# Mutating an antibody Fv against a putative Bacteroidia virulence factor

The target was a putative quorum-sensing-regulated virulence factor from Bacteroidia, possibly a single domain of that protein.

Target sequence: MSKGRYDNDEMPFGKHRGTKMANVPAQYLKYIYDEGIVSIKRWNDVYWYIRDNMDAIEKELNEQKS

Starting Fv, with each chain numbered sequentially: VH: QVQLVQSGAEVKKPGSSVKVSCKASGGSINNYAISWVRQAPGQGLEWMGGIVLFYEITNYAQKFQGRVTITADESSAYMELSSLRSEDTAVYYCATKPISRPRFPFQYWGQGTLVTVSS VL: DIQMTQSPSTLSASVGDRVTITCRASQNINNNLAWYQQKPGKAPNLLIYKASNLHTGVPSRFSGSGSGTEFTLTISSLQPDDLATYYCQQARLLSTFGQGTKVEVK

Backbone model:
């Protein structure tokens, strides 16, 4: 229950603070995930949002390369 | 290739603060994540925190939370450590990794800045 | 946080010996493991990235292997120039280092 999915919630920190999660750039989400900036212990709800949406994030990143 | 040049050695009294600078040349700070790593005499490497200026992100190791402040502009990064104690005597390094290659290790290191804390 | 444990802490070997240093991560880090060499009074130098890739200019006697939680740095034939302390690192921004392995000549 407390591990959120937050499409309409705002990004809580960094360059995209205040942007709805669904509108945060995929490159940014991938970066903060890959570098461990978000984790189970740090920004847990953002971490789960990215993990649950990773297939969509990676698809968007691959389309940007092509 | 970026080069990192740090400010000079400092001698400080317990309870004071120190601010170490790290100037980048050959590239913009906006292309890198900048970390501060320290090494006490005879000891190992200890990550203190880092900044990603382009993404407006700053992170600190839990041990230093509340005592360390890391900032940057387009040419330099800065680390300020407050409430100094004798165990803070160490060489302080800045180190960089490109933001375009996540999970890549620290490729470029500053020369180190000795901070000595003594009464 | 991910803990990195190196062994041994100190290693004594002769010139020409094969030297092996191990590093264990407290959780799976895939191949996101780096090795550094540090000589006294100098900043660390990158040796290996992504567990097994030799950084530019590093002699071919250095090699790295492993994935997941267990990693190895090997020096196939120890040279006098290899006397240093070696550190492993999990290579995320919020990084952690092993405690170091000092290599000495007998």
């Amino acid at each position: 229950m407390s591990k959120g999915r937050y499409d309409n919630d705002e990004m809580p920190f960094g360059k995209h603070r205040g942007t709805k999660m669904a509108n945060v750039p995929a490159q940014y989400l991938k970066y903060i995930y890959d570098e461990g900036i978000v984790s189970i212990k740090r920004w847990n709800d953002v971490y789960w949002y990215i993990r649950d949406n990773m297939d969509a994030i990676e698809k968007e990143l691959n389309e940007q390369k092509s | 290739q970026v080069q990192l040049v740090q400010s000079g050695a400092e001698v400080k009294k317990p309870g004071s603060s120190v601010k170490v600078s790290c100037k980048a040349s050959g590239g913009s700070i906006n292309n890198y994540a900048i970390s501060w790593v320290r090494q006490a005499p005879g000891q190992g490497l200890e990550w203190m925190g880092g900044i990603v200026l382009f993404y407006e992100i700053t992170n600190y190791a839990q041990k230093f939370q509340g005592r360390v402040t890391i900032t940057a502009d387009e040419s330099s990064a800065y680390m300020e450590l407050s409430s100094l104690r004798s165990e803070d005597t160490a060489v302080y390094y800045c180190a960089t990794k490109p933001i375009s290659r996540p999970r890549f290790p620290f490729q470029y290191w500053g020369q180190g800045t000795l901070v000595t804390v003594s009464s | 946080d991910i803990q990195m444990t190196q062994s041994p802490s100190t290693l004594s070997a002769s010139v020409g010996d094969r030297v092996t240093i191990t590093c264990r991560a407290s959780q799976n880090i895939n191949n996101n493991l780096a090795w550094y060499q540090q000589k006294p009074g100098k900043a660390p130098n990158l040796l290996i990235y992504k567990a097994s890739n030799l950084h530019t200019g590093v002699p071919s006697r250095f090699s790295g292997s492993g994935s997941g939680t267990e990693f190895t740095l090997t020096i196939s034939s120890l040279q006098p120039d290899d006397l240093a302390t070696y550190y492993c690192q999990q290579a995320r921004l919020l990084s952690t280092f092993g405690q170091g392995t000092k290599v000495e000549v007998k």

All structures were computed, and whether a mutation helped or hindered binding was a prediction that no experiment checked.

(1) The first candidate, heavy p.Ile57Ala + light p.Leu94Ser, underperformed the starting design in silico. Heavy Ile57, in CDR-H2, had rested against target Tyr28 and Ile37, whereas alanine reached only Ile37. Light Leu94, in CDR-L3, had covered target Ile37 and Arg42; serine instead lay against target Gly36 and made a backbone-to-backbone hydrogen bond with target Glu35. Nearby, heavy Asn59 and light Arg92 gained contacts with target Gly36, but light Arg92 lost its hydrogen bond to target Asp34, and light Leu93 its backbone pairing with target Glu35. The new polar contacts probably did not repay the loss of nonpolar surface, although neither mutation could be blamed separately. The starting design remained the running best.

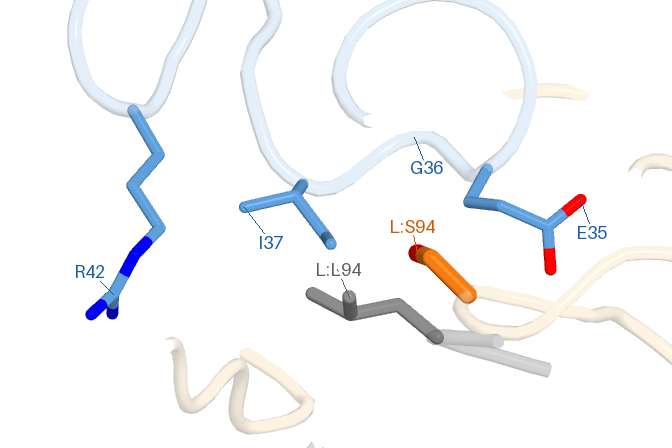
Light p.Leu94Ser is shown with target Glu35, Gly36, Ile37 and Arg42, the old side chain in gray, the new one in orange and the target residues in blue. Only one of the repeated predictions is pictured each time, with dashes for its possible hydrogen bonds; the text counts only contacts that most of the models share.

(2) With heavy p.Arg103Met, in CDR-H3, the modelled interface improved. The arginine had formed a salt bridge with target Asp34 and a hydrogen bond to that residue's backbone. Methionine gave up both, but still lay against target Asp34 and kept the hydrogen bond from its own backbone to target Glu35. The contacts alone therefore did not explain the gain. One possibility was that the salt bridge returned less than it cost to immobilize the arginine and strip water from its charge, while methionine offered similar packing more cheaply. This candidate became the running best.

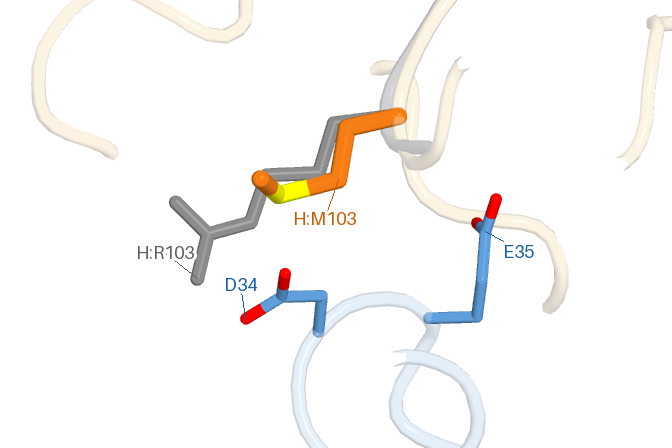
Heavy p.Arg103Met is shown beside target Asp34 and Glu35.

(3) The candidate carrying heavy p.Phe54Glu + light p.Arg92Gln was predicted to bind better than the running best. Heavy Phe54, in CDR-H2, had engaged target Lys15 only through a backbone hydrogen bond, and glutamate replaced this with a salt bridge to the lysine's positive charge. Its neighbor, heavy Tyr55, gained a backbone hydrogen bond to target Tyr28. In CDR-L3, light Gln92 did what arginine had done, bonding to the backbone of target Asp34 and leaning on target Glu35, so those contacts evidently needed no charge. The new ion pair was a plausible source of the gain, but the two mutations were not tested apart. Both were carried forward.

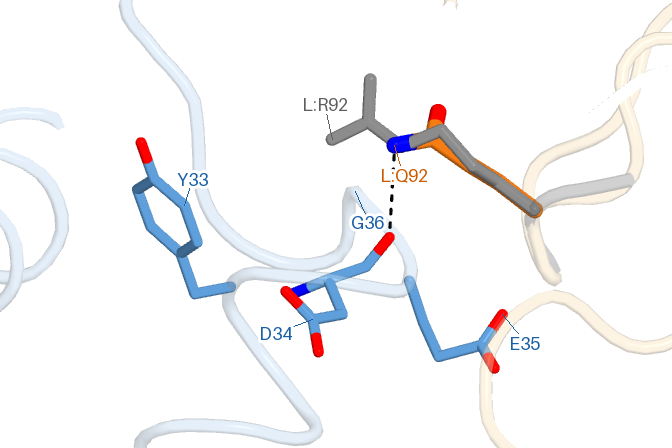
Light p.Arg92Gln is shown with target Tyr33, Asp34, Glu35 and Gly36.

(4) Heavy p.Ile57Arg + heavy p.Arg101Ala + light p.Leu94Lys scored far below the running best. The model could not place this Fv reliably on the target, so only the former contacts could be interpreted. Heavy Ile57 and light Leu94 had both met target Ile37, the first also touching target Tyr28 and the second target Arg42, while heavy Arg101 in CDR-H3 had merely grazed target Glu35. Long cationic side chains probably suited the nonpolar patch poorly, and the lysine may also have been repelled by target Arg42. The share of each mutation was unknown, and none was kept.

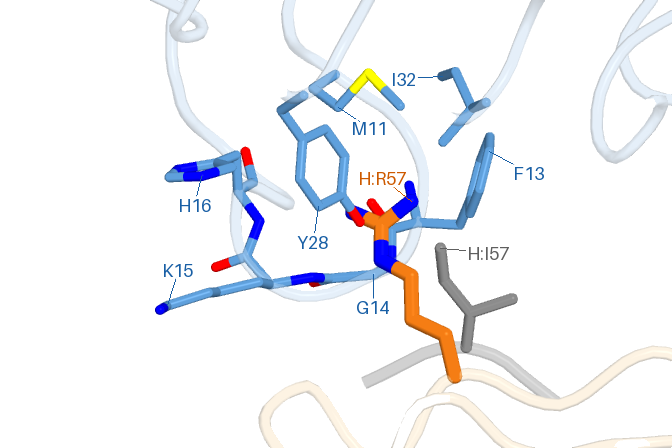
Heavy p.Ile57Arg is laid onto the earlier design's pose, among target residues including Phe13, Lys15, Tyr28 and Ile32.

(5) A single CDR-L3 mutation, light p.Ser95Thr, left the Fv less likely to bind, by the model. Neither serine nor threonine made lasting contact with the target, but the surrounding contacts shifted. Light Gln92 lost its hold on target Asp34 and Glu35, and light Leu93 lost a backbone hydrogen bond to target Glu35. In exchange, light Leu93 reached target Gly36 and heavy Asn59 bonded to target Arg42. The added methyl group may have nudged the loop in this particular background, though that was only an indirect inference. Serine was retained.

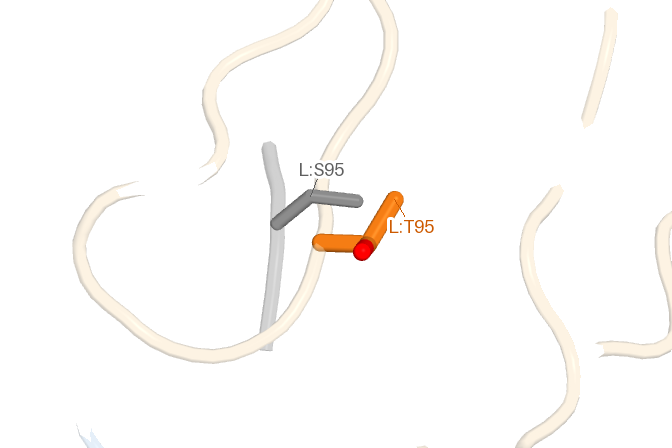
Light p.Ser95Thr is shown, with no target residue near enough to be drawn.

(6) Under light p.Gln92Gly, the modelled interface deteriorated sharply. Glutamine had hydrogen-bonded to the backbone of target Asp34 and pressed against target Glu35, whereas glycine only brushed the latter. The losses extended further, as light Leu94 parted from target Ile37 and heavy Ile57 from target Tyr28. New contacts from heavy Asn59, Pro102 and Met103 did not compensate. Glycine both removes a side chain and frees the backbone, so it probably cost CDR-L3 an anchor and some of its shape at once. The running best was unchanged.

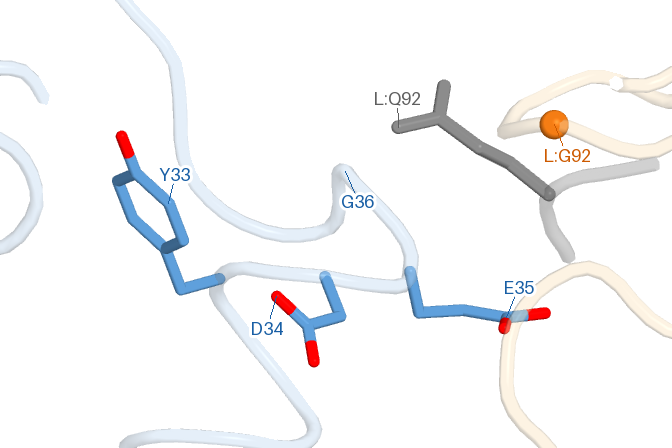
Light p.Gln92Gly is shown alongside target Tyr33, Asp34, Glu35 and Gly36.

(7) The combination heavy p.Asn31Asp + heavy p.Ile99Met + light p.Asn32Val outperformed the running best in silico. Heavy position 31, in CDR-H1, and light position 32, in CDR-L1, had no persistent contact with the target before or after. Heavy position 99, in CDR-H3, lay against target Tyr31 as either isoleucine or methionine. The flexible, sulfur-containing methionine may have fitted the aromatic ring more closely, but the contacts showed no clear difference, and the other two mutations could have acted indirectly. All three entered the running best.

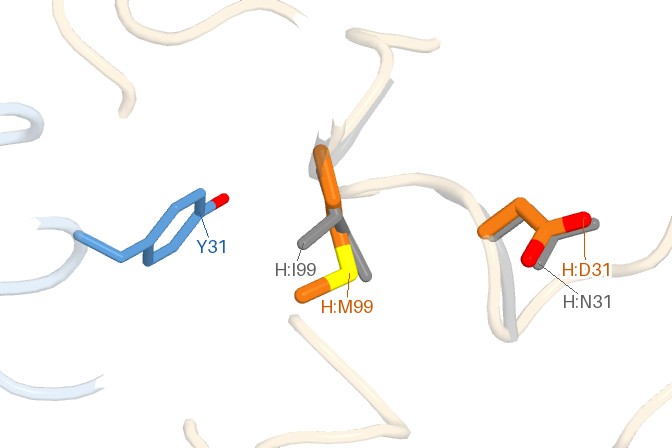
Heavy p.Ile99Met and heavy p.Asn31Asp are shown with target Tyr31.

(8) Light p.Asn30Gly + light p.Asn53Ser scored about level with the running best. These positions, in CDR-L1 and CDR-L2 respectively, did not engage the target consistently with either the old or the new residues. Trimming the two amide side chains thus removed nothing obvious from the interface and added nothing to it. Neither mutation was adopted.

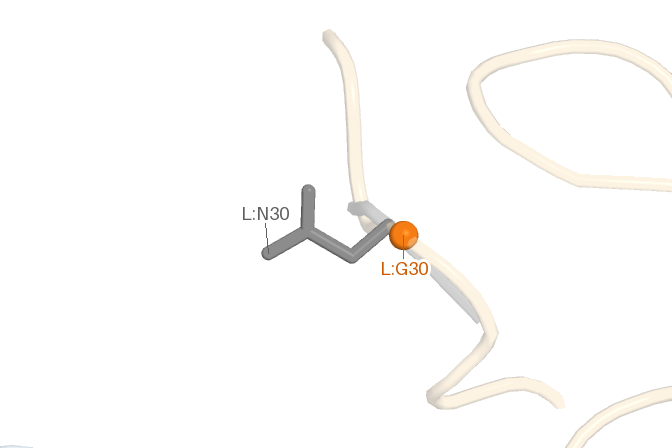
Light p.Asn30Gly is shown, with no target residue within drawing range.

(9) For light p.Asn30Gly + light p.His55Tyr + light p.Ser95Thr, predicted binding was essentially unchanged. None of the three sites held a stable contact with the target, and even the larger ring of light Tyr55, in CDR-L2, found no partner. The penalty that light Thr95 had carried in candidate 5 was not apparent, which suggested that its effect depended on the rest of the sequence. The running best stood.

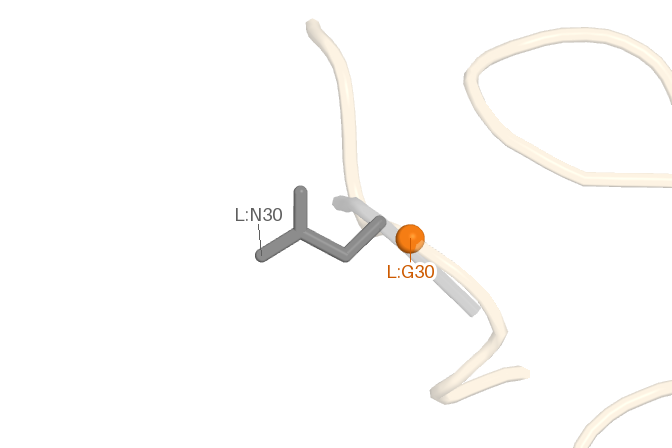
Light p.Asn30Gly is shown in this candidate, too far from the target for any of its residues to appear.

(10) Heavy p.Tyr55Gln + heavy p.Met99Tyr was predicted to bind much worse than the running best. Heavy Gln55 preserved the backbone hydrogen bonds to target Lys15 and Tyr28 and still touched Tyr28, but it lost the tyrosine's contact with target Tyr31. Heavy Tyr99 only skimmed that same ring, against which methionine had settled. Heavy Val52 also lost target Tyr31, while heavy Ile57 switched to it from target Tyr28. The likeliest reading was that the nonpolar enclosure around target Tyr31 had come apart, and that intact backbone bonds could not make up for it. Both mutations were discarded, their separate effects unresolved.

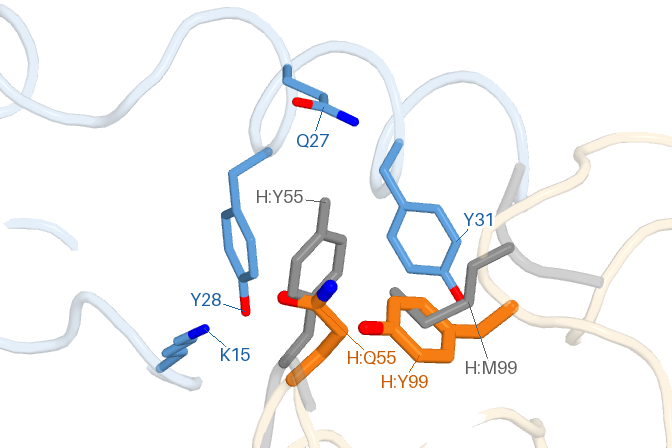
Heavy p.Tyr55Gln and heavy p.Met99Tyr are shown with target Lys15, Gln27, Tyr28 and Tyr31.

(11) The candidate with heavy p.Ile29Leu + light p.Asn53Ser + light p.Ser95Thr roughly matched the running best in silico. Heavy position 29, in CDR-H1, exchanged one aliphatic side chain for its isomer, and both light positions stayed small and polar. None formed a durable contact with the target in either form, which was consistent with the neutral result. The mutations were set aside.

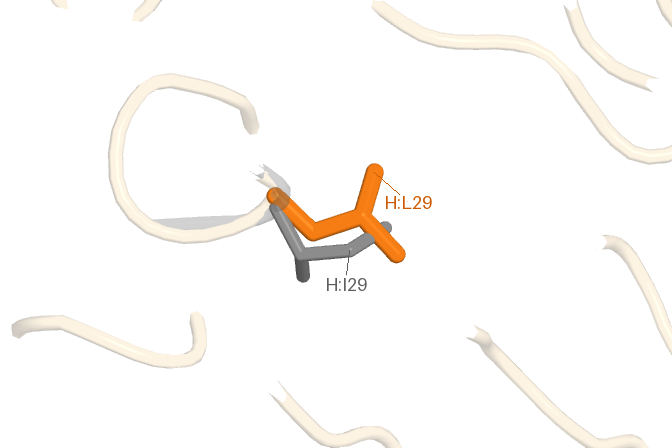
Heavy p.Ile29Leu is shown, with no target residue close enough to include.

(12) Taken alone, light p.Asn53Ser left the Fv about as likely to bind as before, by the model. Neither asparagine nor serine at this CDR-L2 site made sustained contact with the target. Because the mutation was neutral in isolation, it had probably not been masking a large effect of its partners in candidates 8 and 11. Asparagine stayed in the running best.

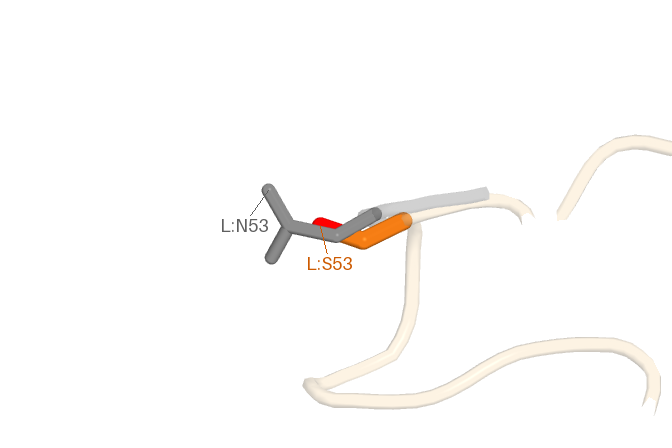
Light p.Asn53Ser is shown without target residues, none being near enough to draw.

(13) Heavy p.Tyr55Asp + heavy p.Asn59Tyr + heavy p.Met99Arg underperformed in silico by a wide margin, and no trustworthy binding arrangement emerged. Heavy Tyr55 had lain across target Tyr28 and Tyr31, and heavy Met99 against target Tyr31. Heavy Asn59, in CDR-H2, had made only glancing contact with target Ile37 and Arg42. Charged groups are costly to remove from water, so aspartate and arginine were probably poor substitutes on this aromatic surface, although the bulk of heavy Tyr59 could also have contributed. The candidate was dropped.

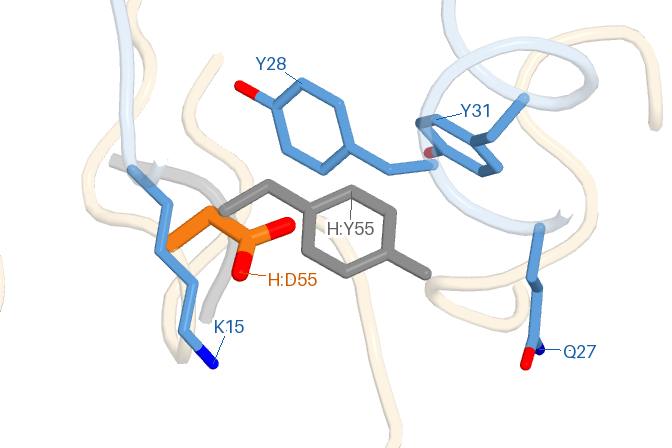
Heavy p.Tyr55Asp is superimposed on the earlier design's pose, with target Lys15, Gln27, Tyr28 and Tyr31.

(14) With heavy p.Ile34Leu + light p.Ser95Thr, the modelled interface neither improved nor deteriorated appreciably. Neither heavy position 34, in CDR-H1, nor light position 95 held on to the target before or after these conservative exchanges. Light Thr95 was again tolerated in combination without evident benefit, and the running best was kept.

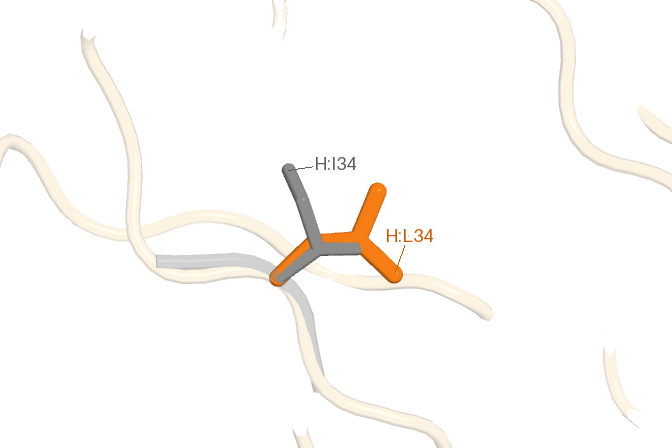
Heavy p.Ile34Leu is shown, with the target too distant to be drawn.

(15) Heavy p.Tyr55Asn + heavy p.Ile57Val + light p.Gln92Arg made the Fv far less likely to bind, by the model, which found no dependable placement for it. Heavy Tyr55 had covered target Tyr28 and Tyr31, and heavy Ile57 had reached target Phe13, Tyr28 and Ile37. Light Gln92 had held target Asp34 and Glu35, but arginine had made those same contacts in earlier designs. Suspicion therefore fell mainly on the two smaller CDR-H2 side chains and their reduced nonpolar surface, though no mutation was isolated. None was carried forward.

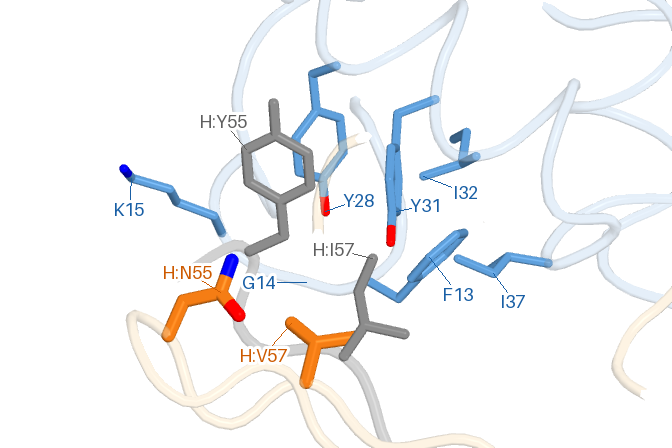
Heavy p.Tyr55Asn and heavy p.Ile57Val are overlaid on the earlier design's pose, with target residues including Phe13, Tyr28, Tyr31 and Ile37.

The best design overall was candidate 7, which was predicted to bind far better than the starting Fv and had a confidently modelled interface. It carried heavy p.Asn31Asp + heavy p.Phe54Glu + heavy p.Ile99Met + heavy p.Arg103Met + light p.Asn32Val + light p.Arg92Gln.

Final sequence: VH: QVQLVQSGAEVKKPGSSVKVSCKASGGSINDYAISWVRQAPGQGLEWMGGIVLEYEITNYAQKFQGRVTITADESSAYMELSSLRSEDTAVYYCATKPMSRPMFPFQYWGQGTLVTVSS VL: DIQMTQSPSTLSASVGDRVTITCRASQNINNVLAWYQQKPGKAPNLLIYKASNLHTGVPSRFSGSGSGTEFTLTISSLQPDDLATYYCQQAQLLSTFGQGTKVEVK

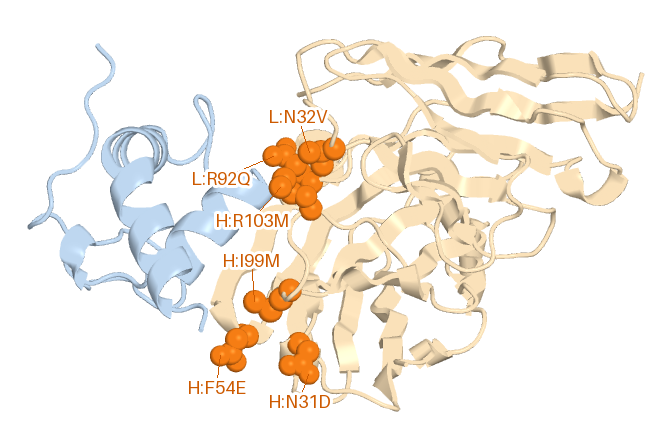
The whole final complex is shown with the target in pale blue, the binder in pale orange and the side chains that differ from the start as orange spheres.

For this target, the predictions favored a binder that covered its Tyr28, Tyr31 and Ile37 with aromatic and aliphatic side chains: heavy Val52, Tyr55, Ile57 and Met99, together with light Leu93 and Leu94. Around that core, the best design paired heavy Glu54 with target Lys15 and heavy Lys97 with target Glu35, supported by backbone hydrogen bonds from heavy Tyr55 and light Leu93. Not every target charge called for an opposite one. Near target Asp34, methionine was favored over arginine at heavy position 103, and a neutral hydrogen-bonding glutamine sufficed at light position 92. The predictions argued against glycine at light position 92, and against combinations that put smaller or charged residues at heavy positions 55 and 57 or light position 94, or tyrosine or arginine at heavy position 99. Candidates that changed only residues outside the contact surface brought no predicted gain.